Side-chain replacements in a minibinder against a DUF2442 protein

A tryptophan near the amino terminus was the most distinctive residue of the site on the target, a DUF2442 domain-containing protein from Pseudomonadota. The binder was a helical miniprotein of 90 residues. All structures and changes in binding came from computational prediction, with nothing measured in the laboratory.

Target sequence: MYWDVKQVEVKDVHKLFVIFEDGKAGMFNLSPYLDFGVFKELQNNAYFKQVSIEHGAVTWPHGQDIAPETLYAETINQ

Starting binder: MLEKVVKLLKIAQERRKNGEGSIKYRYEASKIISKEFNLSEKDARYLVASIFIQYSGAAEVLRENGIVSKEKEKLLKKFLEEVYKELYEN

This is the structural model for those sequences.
Amino acid sequence: MYWDVKQVEVKDVHKLFVIFEDGKAGMFNLSPYLDFGVFKELQNNAYFKQVSIEHGAVTWPHGQDIAPETLYAETINQ
Amino acid sequence: MLEKVVKLLKIAQERRKNGEGSIKYRYEASKIISKEFNLSEKDARYLVASIFIQYSGAAEVLRENGIVSKEKEKLLKKFLEEVYKELYEN
Repeated sequence: MYWDVKQVEVKDVHKLFVIFEDGKAGMFNLSPYLDFGVFKELQNNAYFKQVSIEHGAVTWPHGQDIAPETLYAETINQ
Repeated sequence: MLEKVVKLLKIAQERRKNGEGSIKYRYEASKIISKEFNLSEKDARYLVASIFIQYSGAAEVLRENGIVSKEKEKLLKKFLEEVYKELYEN
């Protein structure tokens, strides 16, 4: 029901393992976004690894974020 | 508080369209909704997210889970429809 992100882990180059508050868990592939706007900075793997959670959303230090409902829809169940 | 919420969510929409971070504006709108309707910030974030995926049943979900009364559900439905119109129909 709620799309808030509970836990995020870097699993591979530009791939995140995500657990949502409703129990959905799986893999999200960031690669389709890497040429778009501020997401270009995430091509740097060391920076990509600095992912965290703020306000139920996946975020990075320089202001990149992914809306939790978007992440939810595009995360492939594991 | 409709005008302020709509203004923040329009900013969030435009920033997302331009490949920019947008969650902080949605969070600020959620705080306003939280205070106005006496909801947790998590529940207010749910209502905001529902607008962006165009899910009309979010207020009913809160009532079904015992979070809001039937009367508050009606107020929330009306408010969310007005926000939706401002974001998508103007």

Initially, the binder's third helix lay against that tryptophan, W3, while its second helix and the preceding loop met target V38, H55, D65 and E69. Each candidate carried replacements in the best binder so far, called the working design, and was compared with it.

The binder with Y to D at position 27 was predicted to bind far less avidly than the working design. The tyrosine had rested against target H55, whereas this candidate could not be placed reliably. A short, charged aspartate was probably a poor substitute for the ring.

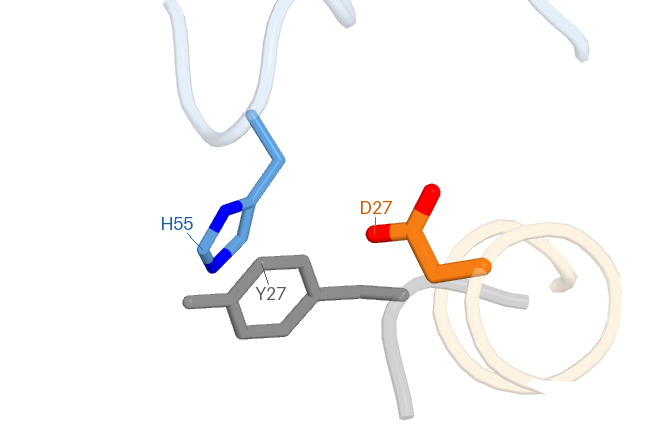
Y to D at position 27 beside target H55, with the old side chain gray, the new one orange and target residues blue. Here and below, any dashes link polar atoms that lie close in one sampled model; a bond that most other predictions lack is treated as absent in the text.

The candidate with D to K at position 43 and Y to E at position 46 looked, in the model, like a far worse binder. Binder D43 had hydrogen-bonded to target Y2, and binder Y46 had covered target M1, Y2 and W3. No dependable complex emerged, and neither change in charge could be blamed separately.

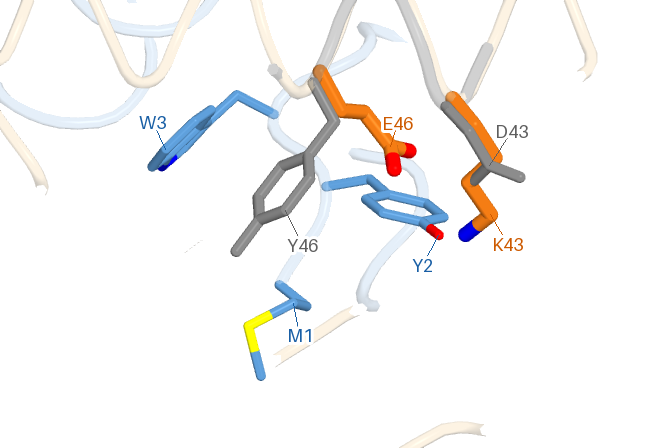
D to K at position 43 and Y to E at position 46, overlaid on the earlier pose beside target M1, Y2 and W3.

For S to Q at position 22, Y to N at position 46 and K to E at position 74, the forecast was better binding. Binder Q22 kept the backbone hydrogen bond to target D65, and position 74 had no lasting contact before or after. Binder N46 gave up packing against target M1 but stayed against Y2 and W3, hydrogen-bonding to the W3 backbone, while binder A49 gained contact with target E69. The amide plausibly suited this exposed backbone, although its effect was not isolated. All three replacements were carried forward.

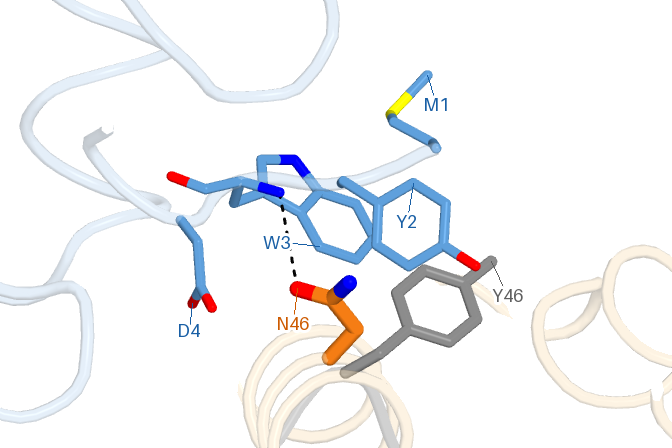
Y to N at position 46 beside target M1, Y2, W3 and D4.

By the model's reckoning, G to S at position 21 made a far weaker binder. The loop glycine had only brushed target G63 and D65, and the serine candidate had no convincing placement. The loop may have needed glycine's small size or backbone freedom.

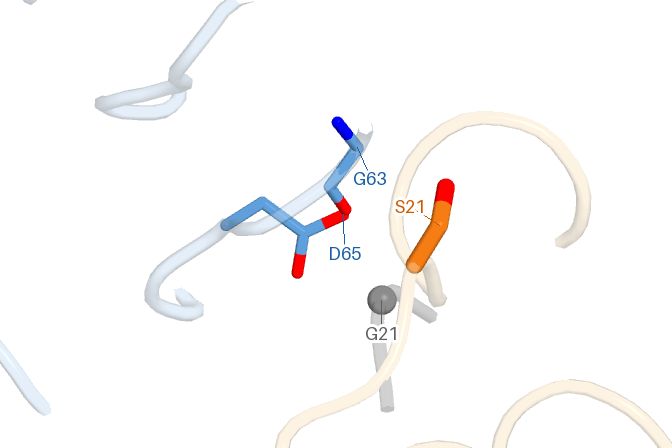
G to S at position 21 beside target G63 and D65.

With I to P at position 53, the binder was expected to bind far less avidly. Isoleucine had packed against target W3 and E69; proline merely grazed E69, and binder A49 lost its contact with that residue. Proline, lacking an amide hydrogen, may also have distorted the third helix.

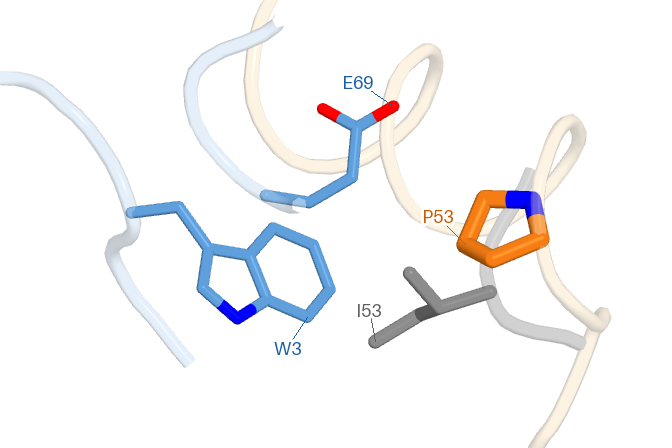
I to P at position 53 beside target W3 and E69.

The candidate with R to E at position 16 and V to I at position 68 looked like a better binder in prediction, and became the working design. Binder R16 had formed a salt bridge with target E69 and a hydrogen bond with T70, whereas the glutamate scarcely reached target F36, A67 and T70. Position 68 made no steady contact in either form. The contacts did not explain the gain.

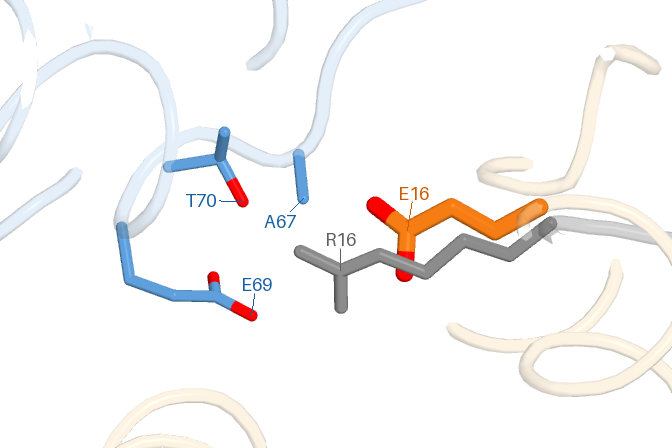
R to E at position 16 beside target A67, E69 and T70.

The computed verdict on K to E at position 42 with R to N at position 45 was much worse binding. Binder K42 had paired with target E21, and binder R45 with target D4 while also hydrogen-bonding to the H55 backbone. The candidate could not be confidently placed, perhaps because this acidic patch had lost both positive partners and faced a new negative charge.

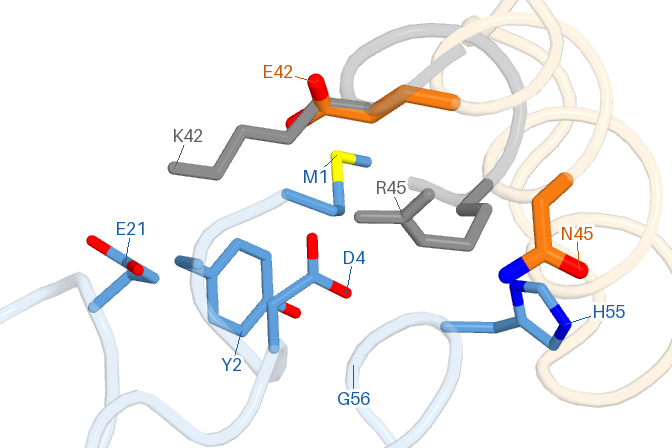
K to E at position 42 and R to N at position 45 beside target Y2, D4, E21 and H55.

The model judged I to A at position 53 to give a stronger binder, and the replacement was kept. Alanine still packed against target W3 and E69. Binder N46 gained a hydrogen bond to the target M1 backbone and binder F52 met target E69, while binder I23 and A49 lost contact with target A67 and E69, respectively. A small, helix-favoring residue may have let the surfaces settle differently.

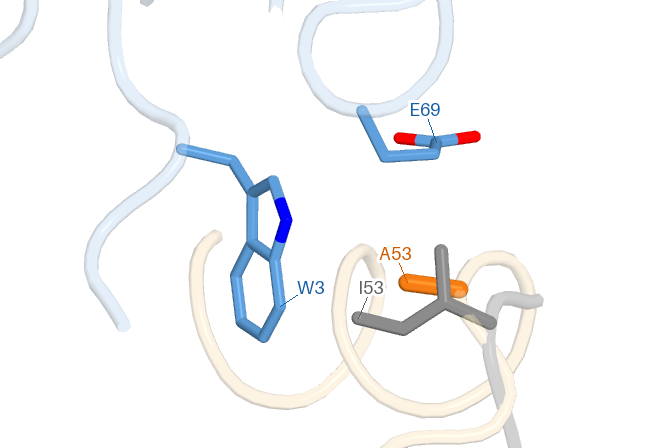
I to A at position 53 beside target W3 and E69.

The binder with Y to F at position 27, A to G at position 49 and A to K at position 53 was predicted to bind far less avidly. Binder F27 and K53 kept their predecessors' partners, but G49 hardly touched target W3, and binder N46 lost both its packing and its hydrogen bond there. Binder K42 also stopped packing against target E21. The fit around the tryptophan seemed disturbed, though no single cause was isolated.

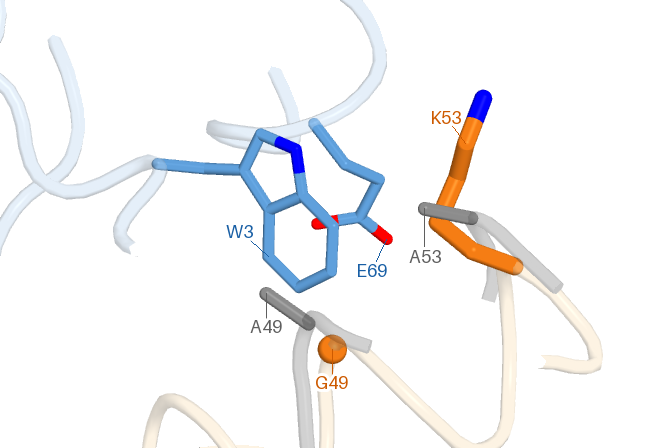
A to G at position 49 and A to K at position 53 beside target W3 and E69.

The candidate with N to L at position 18, K to W at position 42 and N to W at position 46 appeared far worse when modelled. Binder N18 had been peripheral, but K42 had supplied a salt bridge and N46 had bonded to the target backbone. No reliable arrangement was found; bulky indoles probably could not reproduce those polar contacts.

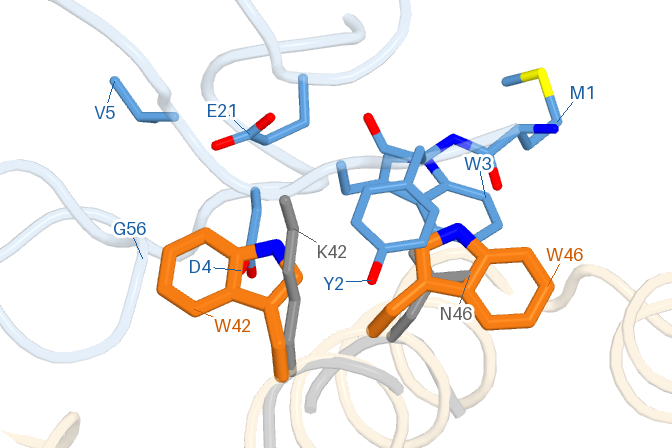
K to W at position 42 and N to W at position 46, overlaid on the earlier pose near target M1, Y2, W3 and E21.

For R to Y at position 26, Y to T at position 27 and S to W at position 50, the forecast was much worse binding. The original residues had, respectively, formed a salt bridge with target E69, leaned on H55 and touched W3. The new complex was uncertain, leaving lost charge pairing, lost packing and crowding all possible.

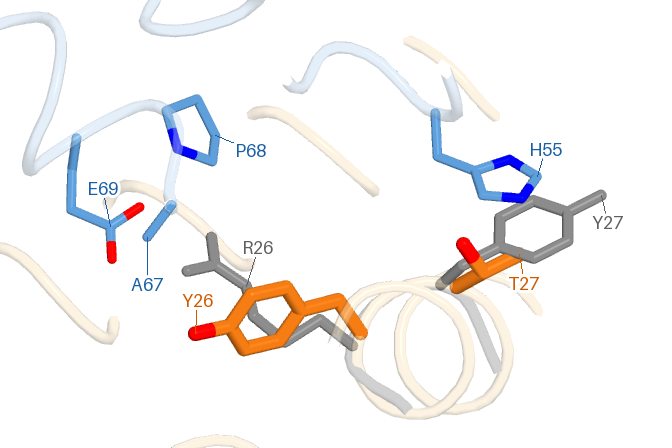
R to Y at position 26 and Y to T at position 27, overlaid on the earlier pose near target H55 and E69.

By the model's estimate, K to M at position 42 with F to Y at position 52 gave about as good a binder as the working design, which was retained. Methionine lost the salt bridge to target E21 but packed against Y2, D4 and E21, and tyrosine preserved the contact with target E69. The lysine's charge therefore seemed dispensable in this combination.

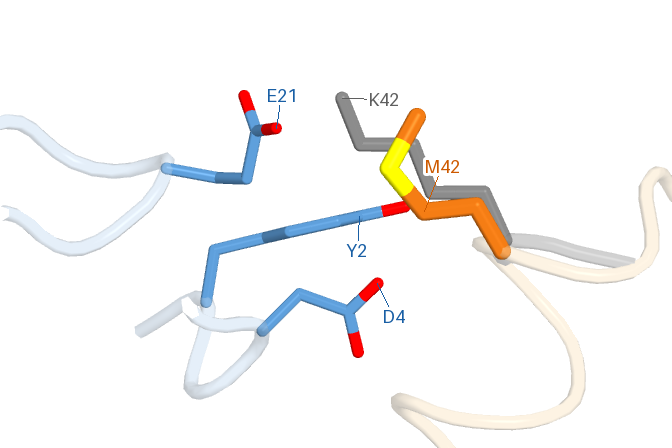
K to M at position 42 beside target Y2, D4 and E21.

With G to S at position 21, I to S at position 23 and A to M at position 49, the binder was expected to bind far less avidly. Both serines hydrogen-bonded to target D65, and methionine reached target P68 as well as W3. However, the isoleucine's packing against target H55 and A57 vanished, and binder Q22 exchanged its backbone bond to target D65 for a side-chain one. The added polar contacts apparently did not compensate.

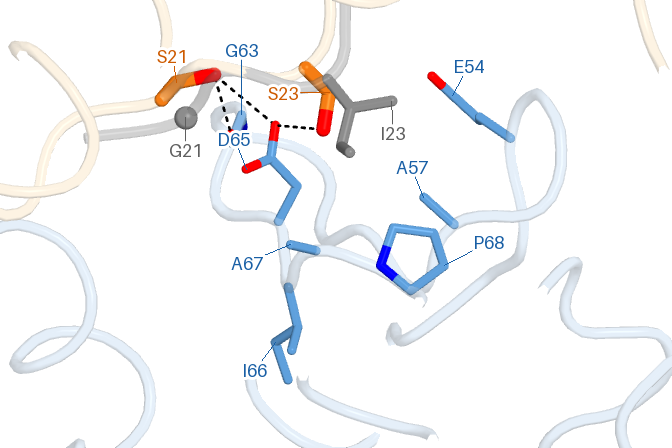
G to S at position 21 and I to S at position 23 beside target A57, G63 and D65.

The candidate with Y to F at position 27 and A to L at position 53 looked like a far worse binder in the model. Both positions kept their partners, and binder I23 regained target A67. Yet binder N46 lost its bond to target W3, and binder S50 and F52 lost their packing. Leucine may have held the helix away, but the similarly sized isoleucine had been tolerated, so shape or the missing tyrosine hydroxyl could have mattered.

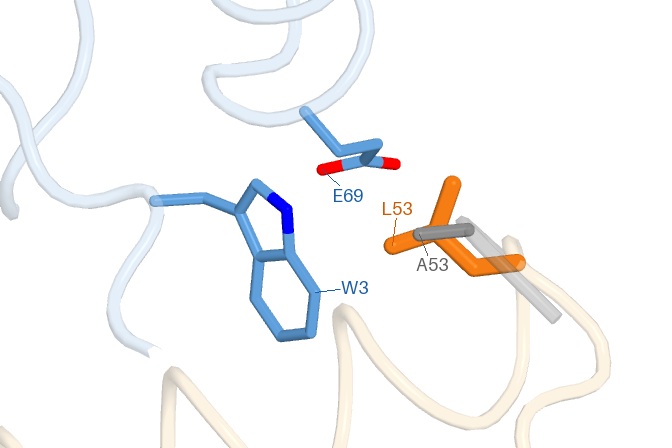
A to L at position 53 beside target W3 and E69.

The prediction for G to I at position 19, G to H at position 21 and Y to T at position 27 was, in short, much worse binding. Binder G19 had bonded backbone to backbone with target V38, and binder G21 had lain near target G63 and D65. No trustworthy complex resulted, possibly because the loop was crowded or target H55 had lost its aromatic partner.

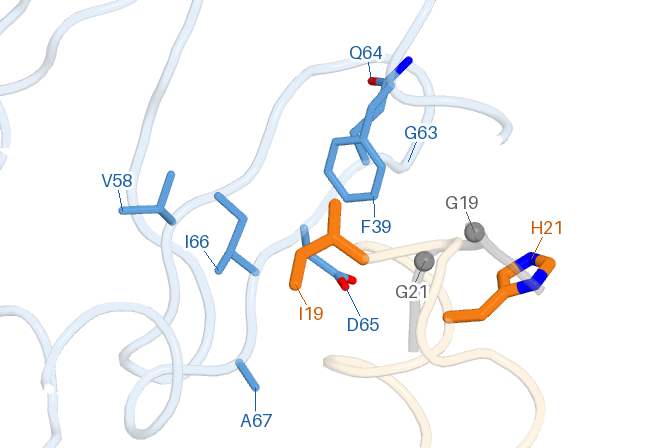
G to I at position 19 and G to H at position 21, overlaid on the earlier pose near target F39, G63 and D65.

The model rated E to K at position 81 as giving about as good a binder, and the replacement was not adopted. Neither residue, on the fifth helix, made steady contact with the target, which probably explained the indifference to reversed charge.

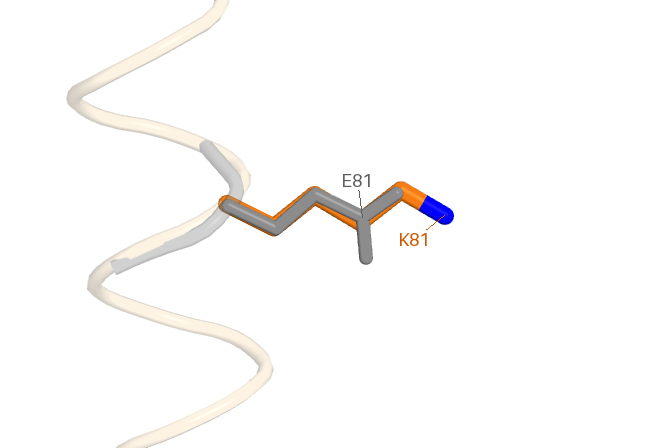
E to K at position 81, with no target residue near enough to draw.

The best design overall carried R to E at position 16, S to Q at 22, Y to N at 46, I to A at 53, V to I at 68 and K to E at 74. Its interface was modelled with confidence, and it was predicted to bind far better than the starting binder.

Final binder: MLEKVVKLLKIAQEREKNGEGQIKYRYEASKIISKEFNLSEKDARNLVASIFAQYSGAAEVLRENGIISKEKEELLKKFLEEVYKELYEN

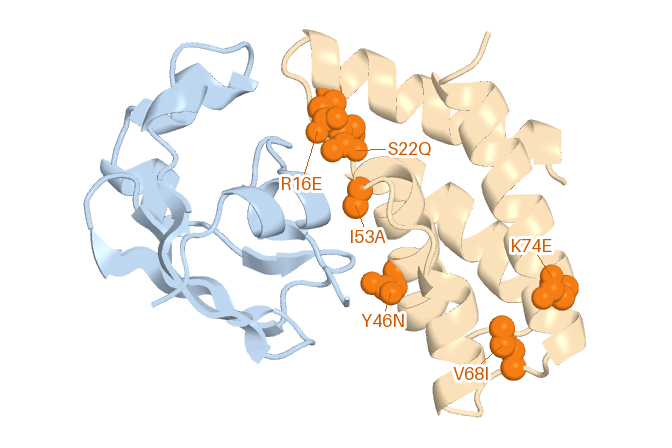
The final complex, with the target pale blue, the binder pale orange and the replaced side chains as orange spheres.

Taken together, the predictions favored compact binder residues around target W3: alanine at position 53, the retained A49 and S50, and an asparagine at 46 able to bond with the target backbone. They favored keeping binder R26 and R45 opposite target E69 and D4, with hydrophobic I23 and aromatic Y27 of the binder against target H55, although of these four only Y27 was replaced alone. The binder loop met target V38 and D65 through its backbone and fared best with glycine at 21, and perhaps at 19. Position 42 accepted lysine or methionine. The clearest things to avoid were proline at 53, aspartate at 27 and serine at 21; combined replacements also argued against adding bulk around the target's tryptophan or trading hydrophobic packing for extra hydrogen bonds.